Q: The target is a bacterial DUF1508 domain-containing protein: MGKFIIKATKTGFTFSLKAGNGEVIATGGEVYNTLANAKNGIASVAKNAPVANLEDQTIEGFQTETNPKFEIYKDKSGEFRFRLKARNGEIIAASEGYVKKDSCKKGIASVRKNAVDAPVIEPEPEK

The starting antibody Fv, with VH and VL each numbered sequentially, is: VH: QVQLVQSGAEVKKPGASVKVSCKAFGYSITDSNMHWVRQAPGQGLEWVGWIDPDDGSTNYAQKFQGRVTMTRDTSISTAYMELSRLRSDDTAVYYCARQGEFHAELGIWGQGTMVTVSS VL: DIQMTQSPSSVSASVGDRVTIACRASESIDEFLNWYQQRPGKAPQLLIYAILRLASGVPSRFSGSGSGTDFTLTINSLQPEDFATYYCQQGDSEPFTFGGGTKLEIK

Computed backbone of the complex, before any changes:
């Protein structure tokens, strides 16, 4: 079962989605100003990931899909990455690099599955 | 300069318990899962389990279920593994190891703690 | 549980030789294949992760290859410091099983 982890940073809040094996399979699209905004980002991922289209930009001549969508692309190192866009085109989740495209696609499937009803672990409050 | 430093060697009798500590330097223990791996003398590596320091959740190999407890104290960046009802075939070096955030590689290992179980 | 089978269990080789070590998973582990080097009396050290990525400070004479279930560690131009036991490990699912190890000895 997946879980979202929110962490406080020097500049705000970030979140990550962990799969059952402890691996981070996605991180939030930005550093959020408030804990509430980070929670809204998580809710957006949970809502969009199960239904988002898939646009594989690594295929020559690929067709543009409508948002919400996952986009697969190659980074500067030639590794495969995905990002999830909400209906307004905002990037709400992103991955690290994968050596194989099939692994990147499995990462997307993992996000679709693990984001739904995932518990949210908040940072410990300051004392 | 990331480092994991484990507690010293232990000699125990069958039926006792042992608690091994693993203190992290140079990073927050809450950044990634901490694994425990053991190695009996002359043998290969055996995965014992992991703890997620973010929420304290754990996963143990089936053969250790009911005998192992992994905990952490984030205020002192320390993970613990306790193994109860020791028997002679628990004699091994016990390692802690830090999981990579995005891949399940064990990139940083403690020096190991020898636990000897003998009557 | 995913079984990890290494072969050979030991290998004798000379400095300068090319050595290959095989690792097979009982089911697909995608790219979650790691290699560790353990020198006598020392903790294991990460050598290679994600099949082919060298850990920091690992010399380029080490390389990894494979996919799915079949993986290989290659050492080109064996050096005296490469005497060690090598372990593969899958990081796909719990329990995160290791191969039985391959001991590399000098002739």
């Amino acid at each position: 079962m997946g879980k979202f982890i929110i962490k406080a940073t020097k500049t705000g809040f970030t979140f990550s989605l962990k799969a059952g094996n402890g691996e981070v399979i996605a991180t939030g699209g930005e550093v959020y100003n408030t804990l509430a905004n980070a929670k809204n980002g998580i809710a957006s991922v949970a809502k969009n990931a199960p239904v988002a289209n898939l646009e594989d930009q690594t295929i020559e001549g690929f067709q543009t899909e409508t948002n919400p969508k996952f986009e697969i692309y190659k980074d500067k190192s030639g590794e495969f990455r995905f990002r999830l866009k909400a209906r307004n085109g905002e990037i709400i989740a992103a991955s690290e690099g994968y050596v194989k495209k099939d692994s990147c696609k499995k990462g997307i499937a993992s996000v679709r599955k693990n984001a739904v009803d995932a518990p949210v672990i908040e940072p410990e409050p300051e004392k | 300069q990331v480092q994991l430093v484990q507690s010293g060697a232990e000699v125990k009798k069958p039926g006792a318990s042992v608690k091994v500590s693993c203190k992290a330097f140079g990073y927050s223990i809450t950044d990634s899962n901490m694994h425990w791996v053991r190695q009996a003398p002359g043998q290969g590596l055996e995965w014992v389990g992991w703890i997620d320091p973010d929420d304290g959740s754990t996963n143990y190999a089936q053969k250790f279920q009911g005998r192992v407890t992994m905990t952490r104290d984030t205020s002192i960046s320390t993970a613990y593994m306790e193994l109860s009802r020791l028997r002679s075939d628990d004699t091994a070096v016990y390692y802690c190891a830090r999981q990579g955030e995005f891949h399940a590689e064990l990139g940083i290992w403690g020096q190991g703690t020898m636990v000897t179980v003998s009557s | 549980d995913i079984q990890m089978t290494q072969s050979p269990s030991s290998v004798s080789a000379s400095v300068g030789d090319r050595v290959t070590i095989a690792c097979r998973a009982s089911e697909s582990i995608d790219e979650f294949l790691n290699w560790y080097q353990q020198r006598p009396g020392k903790a294991p050290q990460l050598l290679i992760y994600a099949i082919l990525r060298l850990a920091s400070g690992v010399p380029s004479r080490f390389s990894g290859s494979g996919s799915g279930t079949d993986f290989t560690l290659t050492i080109n131009s064996l050096q005296p410091e490469d005497f060690a036991t090598y372990y593969c490990q899958q990081g796909d699912s719990e329990p995160f099983t290791f191969g039985g190890g391959t001991k590399l000895e000098i002739k």

A: All structures and binding effects discussed here are computed, not measured.

Q: Is the variant with VH Glu101Gly, VL Phe32Tyr and VL Leu52Glu predicted to bind more tightly than the starting design?

A: No, less tightly, so the starting design remains the reference. The substitutions lie in CDR-H3, CDR-L1 and CDR-L2, respectively. Neither design can be placed reliably on the target, so contacts cannot explain the loss.

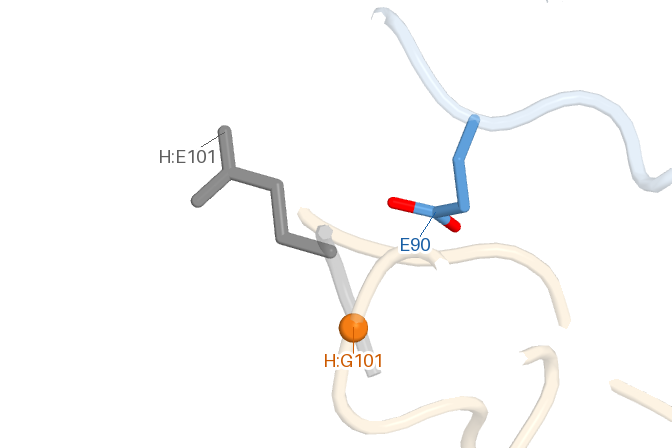
VH Glu101Gly near target Glu90, with the old binder laid onto the new pose, the old side chain gray, the new residue orange and the target blue. Throughout, dashed lines are the polar contacts of just the one model drawn; the discussion ignores those that don't recur across predictions.

Q: Is VL Asp92Phe a gain, a loss or neutral for binding?

A: A predicted loss. An aromatic ring replaces a negative charge in CDR-L3, but the binding arrangement stays uncertain and offers no explanation.

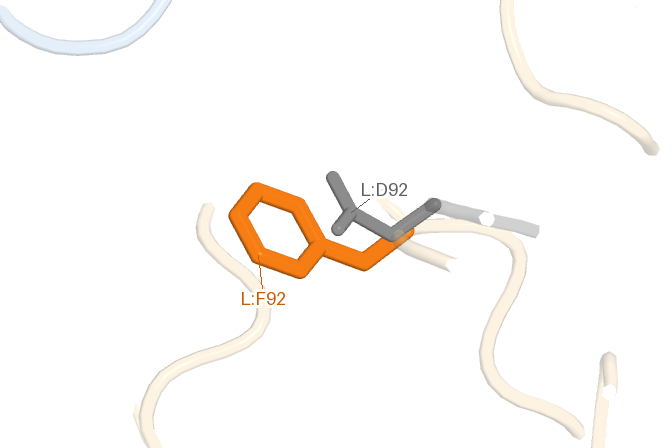
VL Asp92Phe, with no target residue close enough to draw.

Q: Does the VH Asp54Asn variant bind less well than the reference?

A: No, it is predicted to bind better and becomes the reference. The complex now has a credible arrangement, with Asn54 of CDR-H2 against Ile5 on a target strand. A neutral amide may suit that hydrophobic neighbour better than a carboxylate, though the aspartate's contacts are unknown.

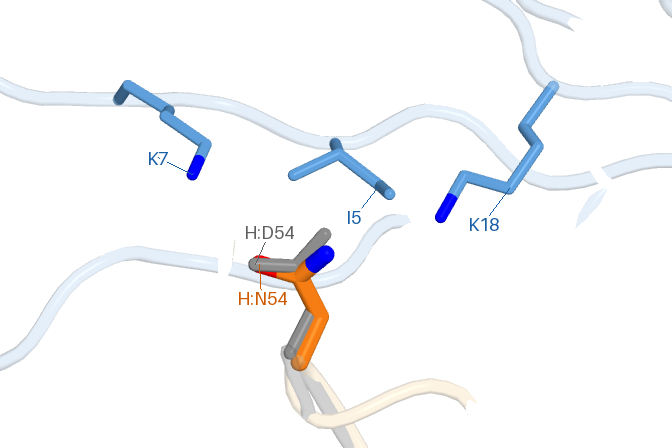
VH Asp54Asn with target Ile5, Lys7 and Lys18.

Q: Do VH Ser28Asn, Ser32Gly and Glu101Leu together tighten predicted binding?

A: Yes, and all three carry forward. Neither CDR-H1 position, 28 or 32, holds a steady target contact before or after. VH Leu101, like the glutamate, rests on target Val24 and bonds to it backbone to backbone, while VL Asp30 loses its packing on target Lys106. Leucine plausibly suits valine better, but no single substitution can be credited.

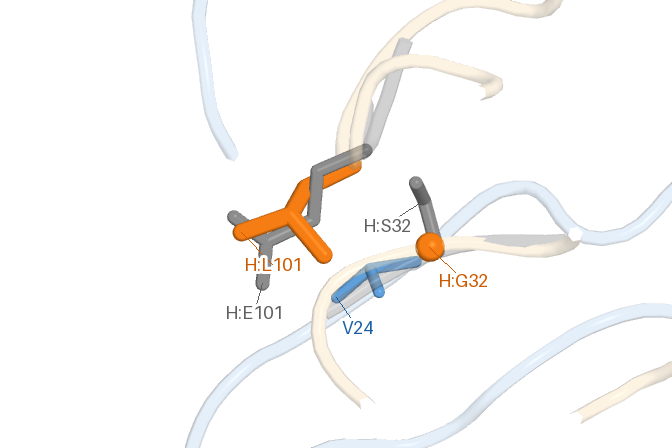
VH Glu101Leu and Ser32Gly with target Val24.

Q: How would you label VH Ser57Gly with VL Arg53Tyr and Gly91Tyr: gain, loss or neutral?

A: A loss in predicted binding. In CDR-L2, Arg53 has a salt bridge to target Glu79 and a hydrogen bond to the target Gly97 backbone; tyrosine instead packs against target Val99 and bonds to its backbone. The hydrogen bonds from VH Ser57 to target Lys3 and from the VL Gly91 backbone to target Asn21 also disappear. These losses may outweigh the new contacts of VH Trp50 and Gln99 around target Asn21 and Gly22.

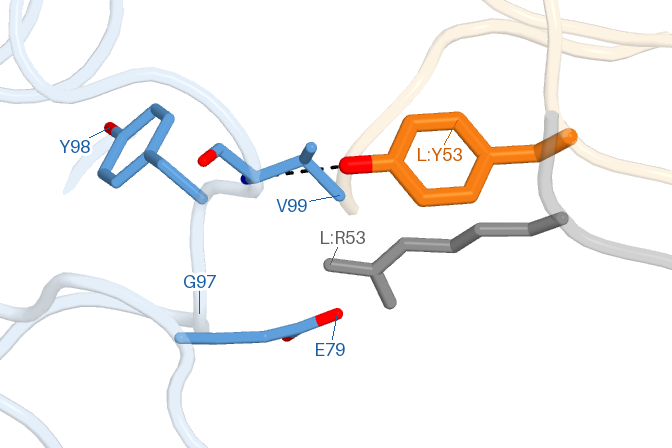
VL Arg53Tyr with target Glu79, Gly97, Tyr98 and Val99.

Q: Does VL Pro95Val weaken binding?

A: No, modelled binding improves, making this the reference. Neither residue at this CDR-L3 position steadily touches the target. Next door, VL Glu94 gains packing on target Gly20 and VL Phe96 loses packing on target Asn21, so removing proline's constraint may let the loop settle differently.

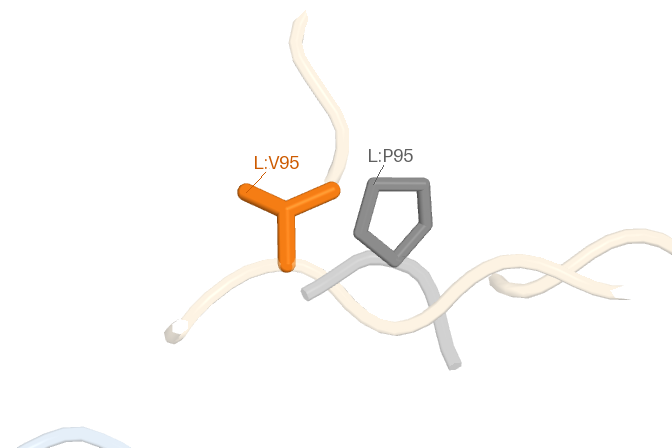
VL Pro95Val, with no target residue within drawing range.

Q: Does the variant with VH Ile29Phe and VL Asp92Phe bind more tightly than the reference?

A: Yes, it is predicted to, and both substitutions are kept. VH position 29 has no lasting target contact either way. VL Asp92 only grazes target Asn21, whereas Phe92 hydrogen bonds to it through its own backbone. Since Asp92Phe alone does worse in the starting design, either its effect depends on the intervening changes or VH Phe29 supplies the benefit.

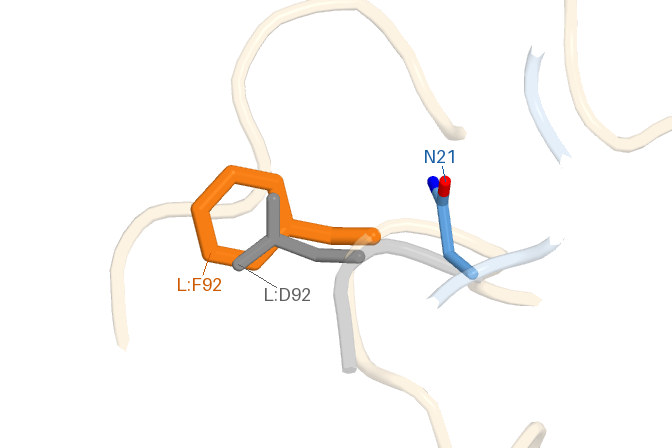
VL Asp92Phe with target Asn21.

Q: Gain, loss or neutral for VL Phe32Ile?

A: Neutral in the prediction, so the reference stands. The CDR-L1 phenylalanine lies against target Glu23, while isoleucine just brushes target Asn21 and Glu23. The ring's packing appears dispensable.

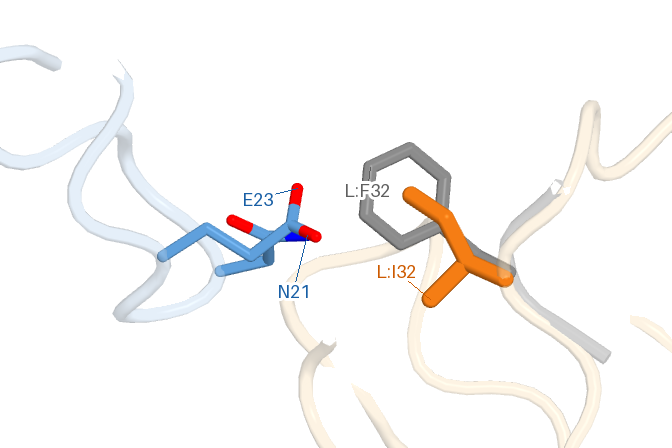
VL Phe32Ile with target Asn21 and Glu23.

Q: Does the variant with VH Leu101Tyr, VL Gly91Leu and VL Phe96Tyr bind less well?

A: Yes, its computed binding is weaker. VH Tyr101 keeps the contacts with target Val24 and adds a hydrogen bond to target Ser16. At target Asn21, VL Leu91 keeps the backbone bond and VL Tyr96 turns a faint contact into a hydrogen bond, but VL Phe92 loses its bond. VH Gln99 switches from the target Asn21 backbone to that of Gly22, and VH Ala104 meets target Glu23. The added bulk may disturb the fit around this target loop despite the new bonds.

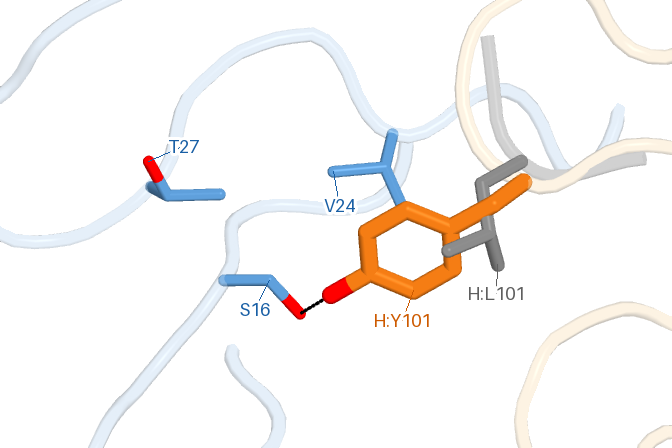
VH Leu101Tyr with target Ser16, Val24 and Thr27.

Q: Is binding tighter with VH Asp31Ser and VL Glu94Asn?

A: No, it is predicted to be weaker. VH Asp31 in CDR-H1 forms a salt bridge with target Lys7, which serine hardly reaches. VL Glu94 bonds to the target Met1 backbone and packs against Gly20, whereas asparagine only skims target Gly20 and Asn21. Losing either acidic side chain could account for the drop.

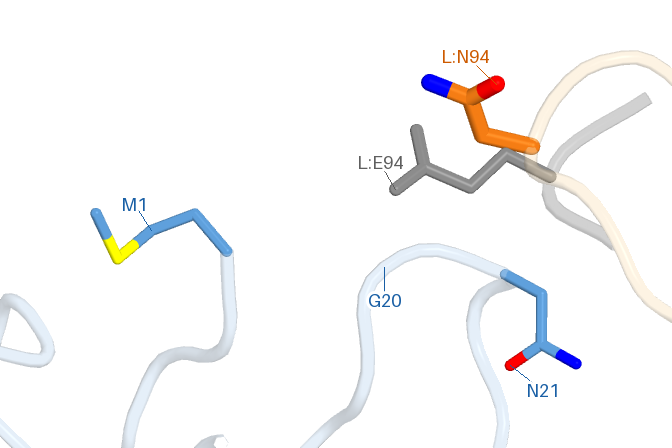
VL Glu94Asn with target Met1, Gly20 and Asn21.

Q: Does VL Leu52Ile count as a gain, a loss or neutral?

A: Neutral for modelled binding, and leucine stays. Both side chains sit against target Val99 from CDR-L2, as might be expected of hydrophobic residues of the same size.

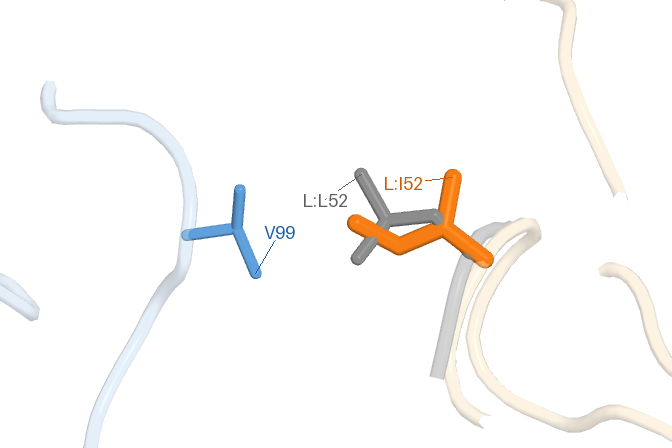
VL Leu52Ile with target Val99.

Q: Does the variant with VH Asp55Ser and VL Glu31Asp bind less well than the reference?

A: Yes, far less well by prediction. In CDR-H2, serine retains the packing on target Ile121 but forfeits the salt bridge to target Lys3. In CDR-L1, Glu31 bonds to and packs against Ser103 on a target helix, which the shorter aspartate scarcely contacts. VL Phe92 also loses its bond to target Asn21. The salt bridge is a plausible cause, but this pair alone cannot separate the effects.

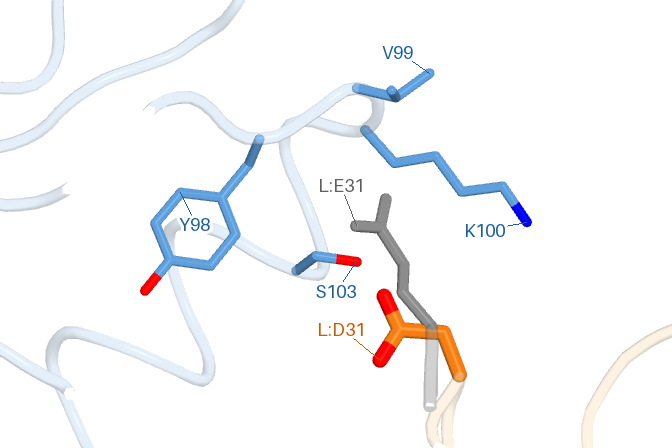
VL Glu31Asp with target Tyr98, Val99, Lys100 and Ser103.

Q: Do VH Asn33Ser and Ala104Lys give tighter binding?

A: No, predicted binding is far weaker. Ser33 in CDR-H1 preserves asparagine's hydrogen bond to target Lys18. In CDR-H3, Ala104 only brushes target Asn21, while lysine bonds to that residue's backbone and lies along target Glu23. However, VH Gln99 and VL Gly91 lose their bonds to target Asn21, and Gln99 trades packing on target Gly22 for a bond to its backbone. New packing of VH Phe102 on target Thr27 and VL Glu94 on target Asn21 does not compensate. Lysine may crowd this loop, though the serine could contribute too.

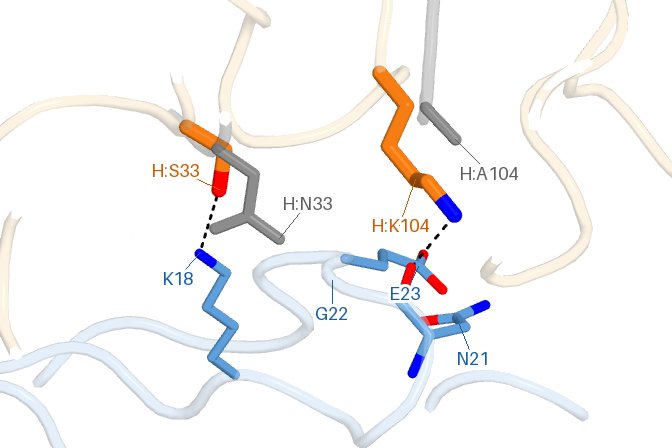
VH Ala104Lys and Asn33Ser with target Lys18, Asn21, Gly22 and Glu23.

Q: Which label fits VL Asp30Glu with Glu31Ile: gain, loss or neutral?

A: Neutral, as computed, and neither is kept. VL Glu30 still packs against target Lys106 but lacks aspartate's salt bridge, and VL Ile31 gives up the hydrogen bond and most contact with target Ser103. The bond from VL Phe92 to target Asn21 goes too. These polar contacts seem to matter little.

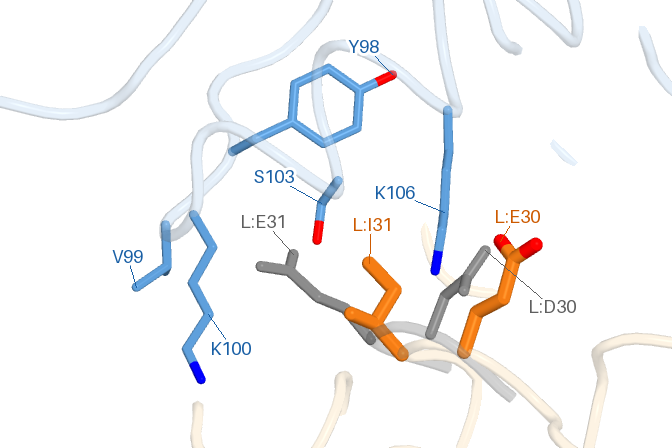
VL Glu31Ile and Asp30Glu with target Tyr98, Val99, Lys100, Ser103 and Lys106.

Q: Does the variant with only VL Glu31Asp bind less well?

A: No, it is predicted to bind about as well, leaving the reference unchanged. Aspartate keeps the hydrogen bond to target Ser103 without the packing. This suggests that the large loss alongside VH Asp55Ser comes mainly from that substitution, or from the combination.

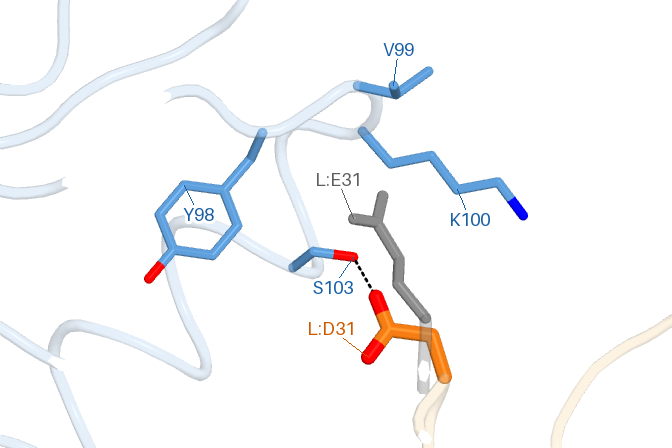
VL Glu31Asp beside target Tyr98, Val99, Lys100 and Ser103.

Q: Does the variant with VH Leu106Phe, VL Phe32Val and VL Val95Pro bind more tightly?

A: No, less tightly in the prediction. VH position 106, in CDR-H3, and VL position 95 make no steady target contact in either form, and VL Val32 retains little of the ring's packing on target Glu23. Packing is lost between VH Leu101 and target Val24 and between VL Glu94 and target Gly20, although VH Ala104 gains contacts with target Glu23 and VL Phe96 with target Asn21. Restoring proline may undo the earlier gain, but its effect is not isolated here.

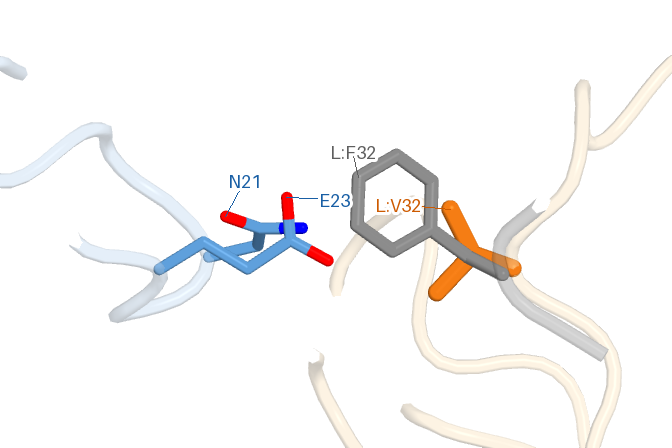
VL Phe32Val with target Asn21 and Glu23.

Q: Which design is best overall?

A: The one carrying VH Ser28Asn, Ile29Phe, Ser32Gly, Asp54Asn and Glu101Leu with VL Asp92Phe and Pro95Val. It has a confidently modelled interface and is predicted to bind far better than the starting design: VH: QVQLVQSGAEVKKPGASVKVSCKAFGYNFTDGNMHWVRQAPGQGLEWVGWIDPNDGSTNYAQKFQGRVTMTRDTSISTAYMELSRLRSDDTAVYYCARQGLFHAELGIWGQGTMVTVSS VL: DIQMTQSPSSVSASVGDRVTIACRASESIDEFLNWYQQRPGKAPQLLIYAILRLASGVPSRFSGSGSGTDFTLTINSLQPEDFATYYCQQGFSEVFTFGGGTKLEIK

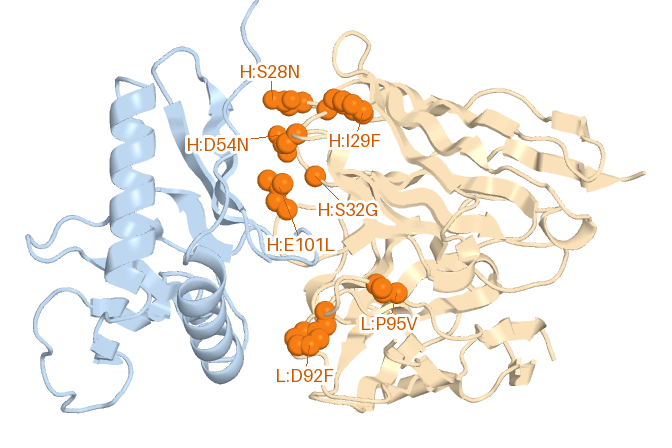
The whole final complex, with the target pale blue, the binder pale orange and side chains that differ from the start as orange spheres.

Q: What does this target want from a binder?

A: The predictions favor acidic side chains facing the lysines on the target's strands: VH Asp55 at Lys3, VH Asp31 at Lys7, and the unvaried VH Asp52 at Lys3 and Lys18. Beside target Ile5, they prefer neutral VH Asn54 to aspartate. VH Leu101 pairs with the backbone of target Val24 and, with VH Phe102, covers its side chain.

Around target Gly20 to Glu23, they favor small residues at VL 91 and VH 104, the bond from VH Gln99 to the target Asn21 backbone, VL Glu94, and valine over proline at VL 95. VL Arg53 supplies a positive partner for target Glu79. There is more latitude at VL 30, 31, 32 and 52, where some substitutions leave predicted binding about the same.

The predictions argue against removing the charge pairs with target Lys3, Lys7 and Glu79, or adding bulk at VL 91 and VH 104, even when new hydrogen bonds appear. Both cautions are inferred from variants with several substitutions.